Designing a minibinder for a bacterial periplasmic or secreted protein

A tryptophan juts from a helix of the target, a bacterial periplasmic or secreted protein, with an aspartate, a tyrosine and several arginines around it. A proline-rich loop and another helix lie alongside.

The target sequence: MHTQPKNPVSEALKGAVAGAAGVWAMDRVGWYMYRREDASTIQRELAARPGGLDPAHNIANRLAGALGTELNPRQPNPWGVAAHFALGVLPGALYGVLRHRVKELPKAQGFVYGAGLFVLNDEIVNAALKLSGPPQAYPWQAHVRGLVSHIVLGMVTDAVLRVMDRELHPVPVEQVSRST

The starting binder, 74 residues long: MKFNDLYEIGKKKFEELLEEIDKKYGLSKLQKFFYRFAFEHLAGEELVQKYASGEKMDKEEVIKFIEKFIKKLV

In silico complex, binder last:
């Protein structure tokens, strides 16, 4: 089997760039839905959050606490926003590498990646680490918004990676000569 | 007036003030992207939380909030 060599550092960097684009796209959909939620739905979501903070802000505050400092614990703050961006970029870097090793991961053009990331991280890991409240405490609208937004994240991340693959790593000459 | 309409009024005001800053200082496309990102994730989230808390908001209060926000950014 003749495959183009894949440098893990290069694939991670491509995945990080694609993940950044994915976060941007996710935020377009997420904000569209969020600003249309009624007040009681948002109140229930905010009440479910540990300390009133989303998981990214809870991560930022836990890191500051471990370093002996205290960020402004209220949301919004810039460190929580930076953590939010990192939660798309860092998995995107990992996806860039792992999509070549785990054939199910890139399936359905990033749909599986995005939906899987939402279920694993947002519905399980965040709740288990108490970065979010238990899933049943959140309104159903928050779960739908999270799922839809992460599917967009996964599909845009994958789409950008596929474009970068075509533009940055052209088909090897050996494969082309074989087709003649 | 629905909250989303008030949010759009705030976004429009933010864009007006950003354009004034651009004319005064000459902002790059990347700098404008950063200011818009900051608006959404900082000012936008605060507006949503004010709405959810039952805080009374009208057009004038949203505009004053945006004016105050951008002064802190600059």
């Amino acid at each position: 089997m003749h495959t183009q060599p894949k440098n893990p550092v290069s694939e991670a960097l491509k995945g990080a760039v694609a993940g950044a684009a994915g976060v941007w796209a996710m935020d377009r959909v997420g904000w569209y839905m969020y600003r249309r939620e009624d007040a009681s739905t948002i109140q229930r979501e905010l009440a479910a959050r540990p300390g009133g903070l989303d998981p990214a802000h809870n991560i930022a505050n836990r890191l500051a606490g471990a370093l002996g400092t205290e960020l402004n614990p209220r949301q919004p703050n810039p460190w929580g926003v930076a953590a939010h961006f990192a939660l798309g970029v860092l998995p995107g870097a990992l996806y860039g590498v792992l999509r070549h090793r785990v054939k199910e991961l890139p399936k359905a053009q990033g749909f599986v990646y995005g939906a899987g990331l939402f279920v694993l991280n947002d519905e399980i890991v965040n709740a288990a680490l108490k970065l979010s409240g238990p899933p049943q405490a959140y309104p159903w609208q928050a779960h739908v918004r999270g799922l839809v937004s992460h599917i967009v994240l996964g599909m845009v991340t994958d789409a950008v990676l596929r474009v970068m693959d075509r533009e940055l790593h052209p088909v090897p000459v050996e494969q082309v000569s074989r087709s003649t | 007036m629905k909250f989303n309409d008030l949010y759009e009024i705030g976004k429009k005001k933010f864009e007006e003030l950003l354009e004034e800053i651009d004319k005064k200082y000459g902002l790059s496309k990347l700098q404008k992207f950063f200011y818009r990102f900051a608006f959404e994730h900082l000012a936008g989230e605060e507006l949503v939380q004010k709405y959810a808390s039952g805080e009374k908001m009208d057009k004038e209060e949203v505009i004053k909030f945006i004016e105050k926000f951008i002064k802190k950014l600059v």

That tryptophan is W31. The binder's second helix runs past it and supplies most of the interface, while its first helix meets target R35. All structures and outcomes here are computed, and none has been checked by experiment. Each variant makes replacements in the binder and is compared with the current lead, initially the starting design.

1. Is binding worse or better with Y7H+F33Y+E40R? Far worse, by prediction. On the second helix, E40R trades a salt bridge with target R28 for one with target D27, and puts a positive charge beside R28. Binder H7 and Y33 keep the old packing partners. Charge repulsion may contribute, but the three replacements cannot be separated.

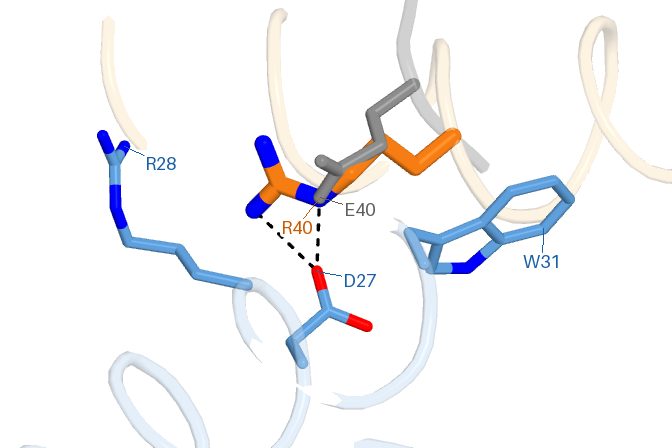
E40R is shown with target D27, R28 and W31, with the old side chain gray, the new one orange and target residues blue. Only one of the repeated predictions is pictured each time, with dashes for its possible hydrogen bonds; the text follows the consensus of the predictions, so the two can differ.

2. How does Y7Q+F33M+E45V compare with the current lead? It probably falls far short. The variant removes aromatic rings that rest against target W31, R35 and W24, along with a glutamate that bonds to target Y34 and R49. The complex cannot be modelled reliably, so the new contacts are unknown.

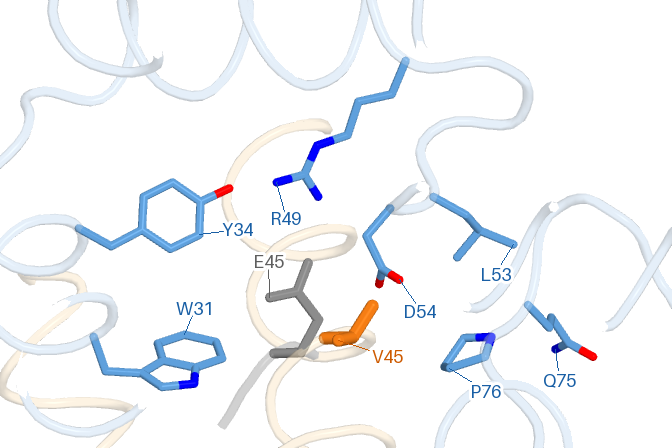
E45V is shown with target W31, Y34, R49 and P76.

3. Is E40A a good idea or a bad one? A bad one; predicted binding drops. Alanine still touches target W31 and avoids the like charge of target D27, but gives up the salt bridge to target R28. This single replacement suggests that the bridge is worth more than the repulsion costs.

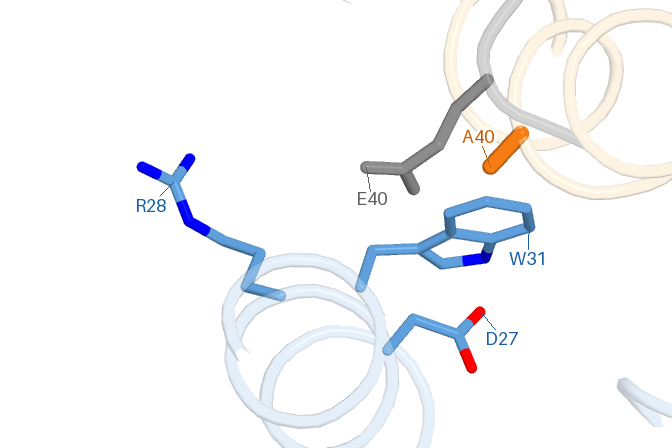
E40A appears with target D27, R28 and W31.

4. Does N4S+L42F+A52S help, hurt or do nothing? It hurts predicted binding badly. In the current lead, binder N4 hydrogen-bonds to target R35, binder L42 nestles against target P76, N77 and V81, and binder A52 meets target I42. Phenylalanine may be too bulky, but with no dependable structure for the variant, that is a guess.

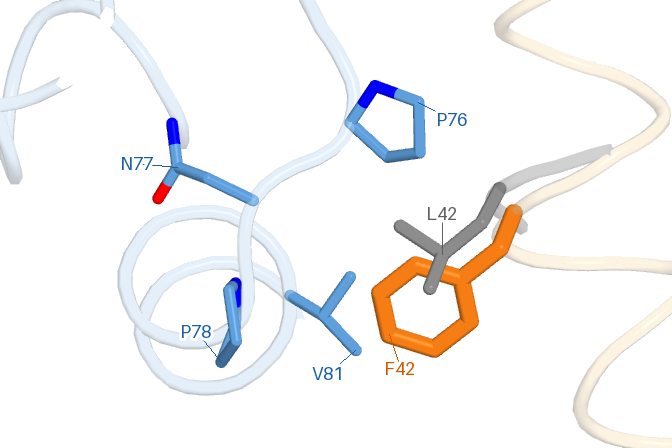
L42F is drawn with target P76, N77, P78 and V81.

5. How does V48S look for binding? Promising: modelled binding improves. On the second helix, valine lies against target Y34 and I42. Serine keeps the Y34 contact and takes over the hydrogen bond to it from binder E45. Binder F3 also settles against target W31, Y34 and I42, perhaps because serine leaves more room. This variant becomes the current lead.

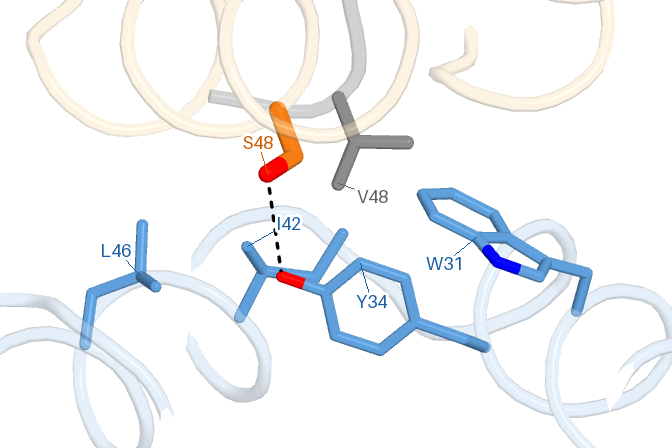
V48S is shown with target W31, Y34, I42 and L46.

6. Is the N4L variant a stronger binder than the current lead, or a weaker one? A weaker one, as computed. On the first helix, leucine keeps the backbone hydrogen bond to target R35 and reaches target R36, but cannot make asparagine's side-chain hydrogen bond to R35. Binder E8 also stops packing there. The added nonpolar contact apparently fails to cover these losses.

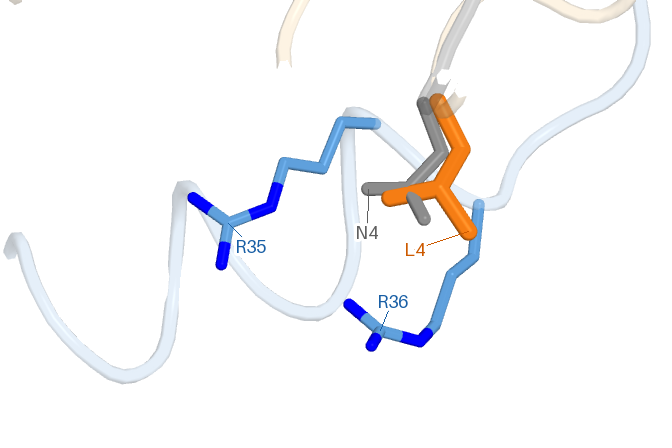
N4L appears with target R35 and R36.

7. Does binding get better or worse with E46K+S48T+Y51F? Much worse, in the prediction. Binder K46 gains a hydrogen bond to target Q75, and F51 keeps tyrosine's packing partners. Binder T48 touches target I42 but loses the bond to target Y34, while binder F3 loses its recently gained contacts. Threonine's extra methyl may crowd this corner, though its effect is not isolated.

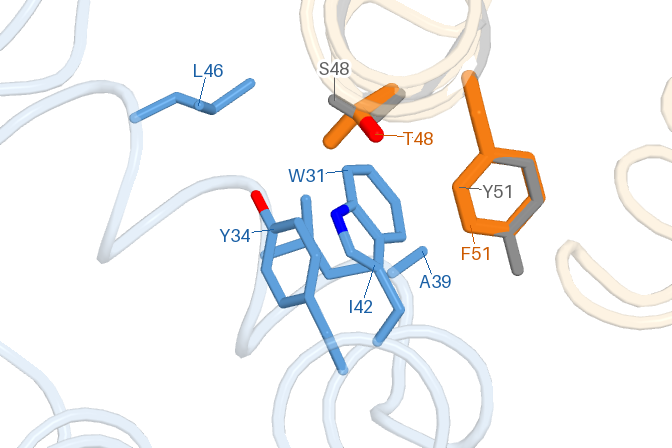
S48T and Y51F are drawn with target W31, Y34, A39 and I42.

8. How does N4L+A38L+E45M measure up to the current lead? It probably outperforms it. E45M gives up a salt bridge with target R49, but removes a like charge near target D54 and spreads a flexible nonpolar chain over target W31, Y34 and P76. Binder L4 again reaches target R36, L38 has no steady contact, and binder E40 gains a bridge to target R35. Since N4L alone is unfavorable, the gain likely depends on its companions. All three carry forward.

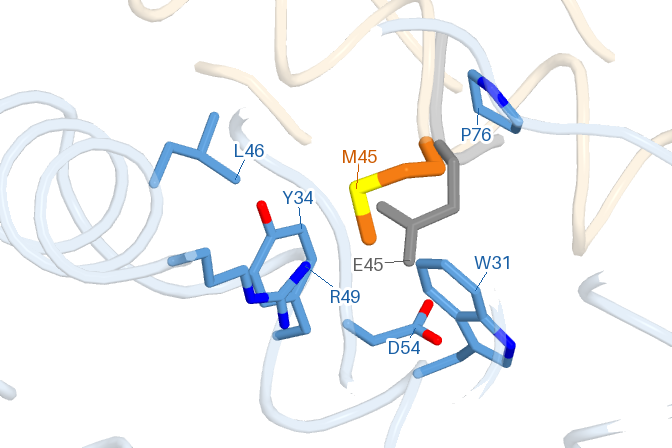
E45M is shown with target W31, Y34, R49, D54 and P76.

9. Is F37Y+E46Q+V62I a good move or a bad one? A good one; predicted affinity rises. Binder Y37 keeps its ring against target V81 and F85 and adds a hydrogen bond to target D27. Binder Q46 stays on target P76 and bonds to Q75 beside it. V62I, on the third helix, makes no steady target contact. The new hydrogen bonds plausibly explain the gain, and the whole variant becomes the current lead.

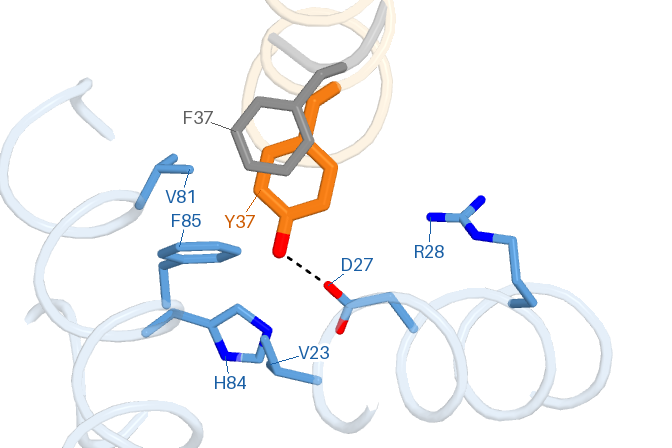
F37Y appears with target D27, V81, H84 and F85.

10. Is Y7D+F33M+Y51W helpful, harmful or neutral? Harmful, by prediction. Binder D7 gains a salt bridge to target R35, and binder M33 still meets target W24. However, Y51W swaps contact with target I42 for target D38, and binder F3 leaves target Y34 and I42. Looser packing there may outweigh the new charge pair.

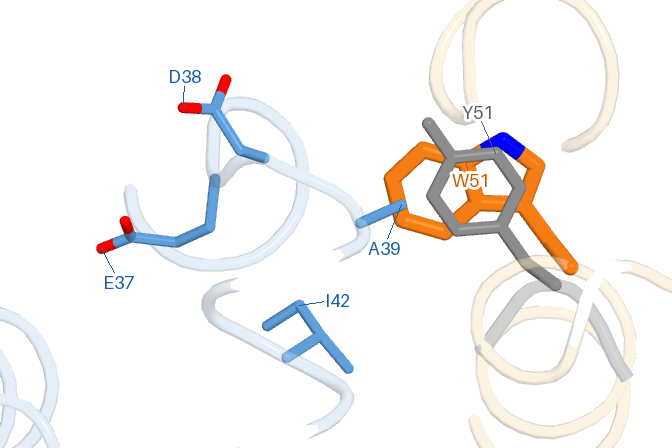
Y51W is drawn with target E37, D38, A39 and I42.

11. What is the outlook for H41L? Very poor; computed binding deteriorates sharply. In the middle of the second helix, histidine hydrogen-bonds to target D27 and W31 and presses against both, plus target V81 and H84. Leucine retains only V81, suggesting that this partly polar spot needs more than a hydrophobic side chain.

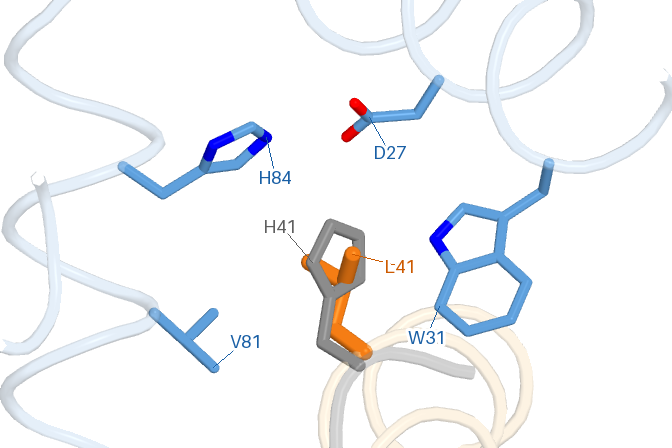
H41L is shown with target D27, W31, V81 and H84.

12. Does F14Q+I21K+H41Q make a stronger binder or a weaker one? A far weaker one, as modelled. Binder Q41 keeps the bond to target D27 and contact with target V81, but loses W31 and H84. F14Q and I21K, on the first helix, have no steady target contact before or after; making these positions polar may unsettle the binder's own fold.

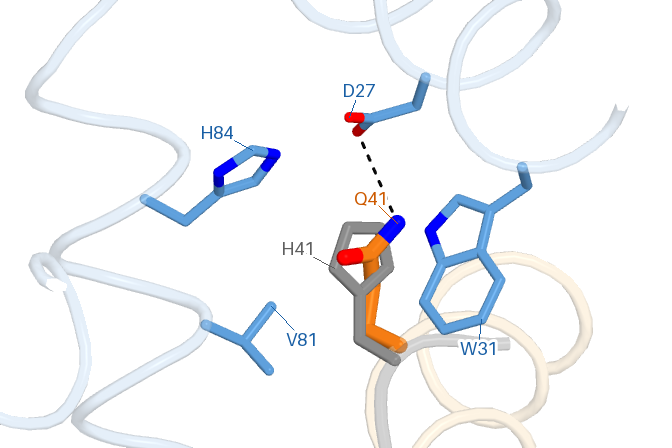
H41Q appears with target D27, W31, V81 and H84.

13. Is binding worse or better with E40Q+H41Q+S48A? Predicted to be far worse. E40Q removes salt bridges to target R28 and R35, H41Q loses its hold on target W31 and H84, and S48A removes the hydrogen bond to target Y34. Each keeps some packing, so the combined loss of polar bonds is a likely cause.

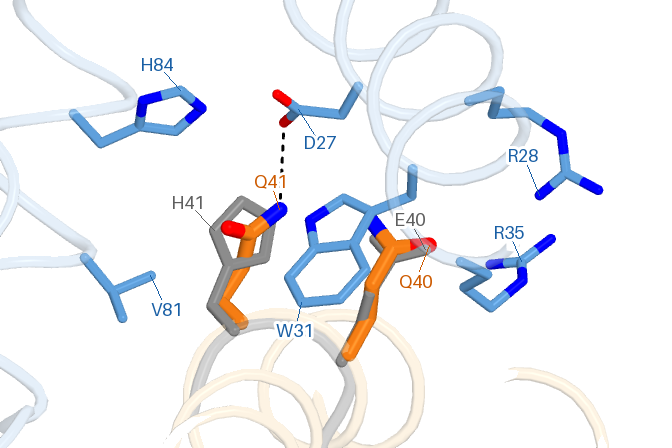
H41Q and E40Q are drawn with target D27, R28, W31, R35 and H84.

14. How does E8Q+H41Q+Q46E fare against the current lead? It probably about matches it, and the lead stays. Binder Q41 again keeps only target D27 and V81, Q46E loses the bond to target Q75, and binder position 8 has no steady contact. The contacts do not explain this tolerance, but it cautions against blaming H41Q alone for the previous two results.

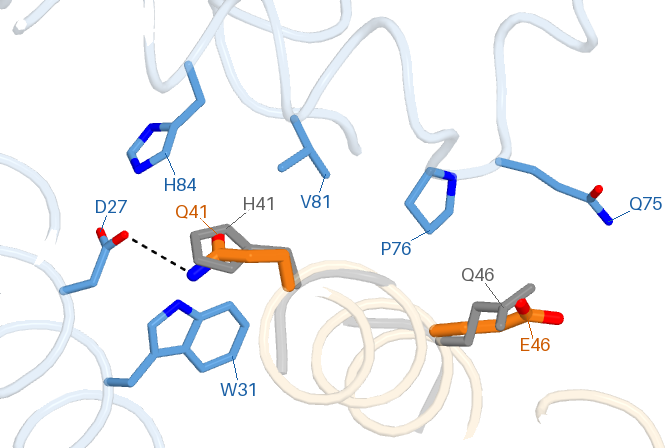
H41Q and Q46E are shown with target D27, W31, Q75 and P76.

15. Is F3L+L4N+S48V a good idea or a bad one? A bad one; expected binding drops. F3L loses target Y34 and I42, S48V loses the hydrogen bond to Y34, and binder E40 no longer bridges to target R35. Binder N4 and E8 gain polar bonds to R35, but these seem insufficient to compensate.

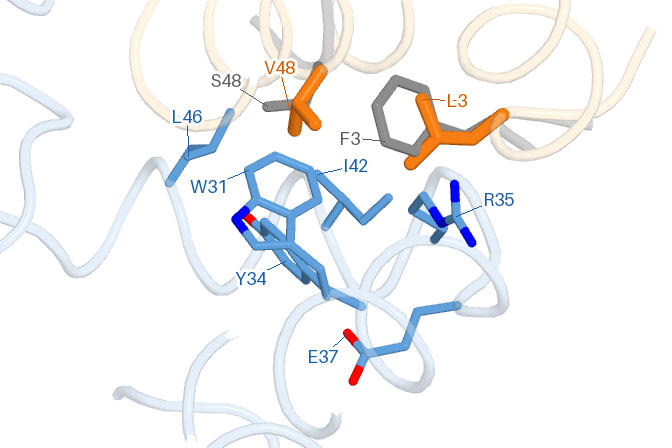
F3L and S48V appear with target W31, Y34, R35 and I42.

16. Does Y37H+L42M+Q46L help, hurt or change nothing? It hurts modelled binding. Binder H37 keeps target F85 but loses target V81 and the bond to target D27. L42M preserves its packing partners, while Q46L stays on target P76 without bonding to Q75. The missing hydrogen bonds may contribute, though their shares are unknown.

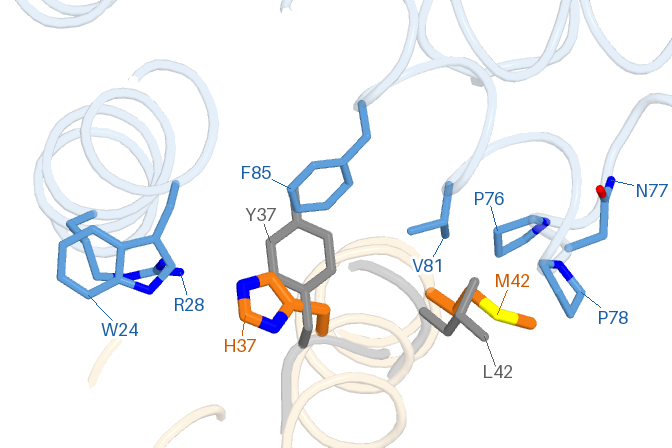
L42M and Y37H are drawn with target P76, N77, P78, V81 and F85.

The best design overall is variant 9, which carries N4L+F37Y+A38L+E45M+E46Q+V48S+V62I. It is predicted to bind far better than the start, with a confidently modelled interface.

Its sequence: MKFLDLYEIGKKKFEELLEEIDKKYGLSKLQKFFYRYLFEHLAGMQLSQKYASGEKMDKEEIIKFIEKFIKKLV

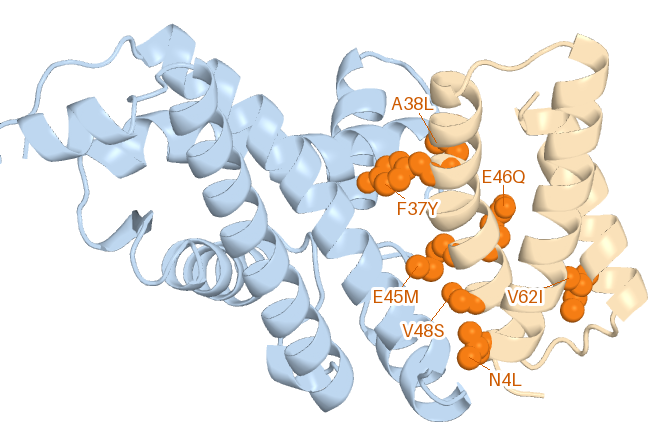
The whole final complex shows the target in pale blue, the binder in pale orange and side chains that differ from the start as orange spheres.

What does this target want from a binder? The predictions favor a second helix that combines packing with well-placed polar groups: tyrosine at 37 and histidine at 41 for target D27, glutamate at 40 for target R28 and R35, and a small serine at 48 for target Y34. They favor nonpolar side chains at 42 and 45 to cover target P76, V81 and W31, and, on the first helix, phenylalanine at 3 to reach target Y34 and I42. Glutamine at 46 adds a bond that seems dispensable in at least one combination.

The clearest things to avoid are leucine at binder position 41 and loss of the acid at 40. The predictions also lean against branched side chains at 48 and, less certainly, tryptophan at 51 and polar replacements at hydrophobic positions that may support the fold.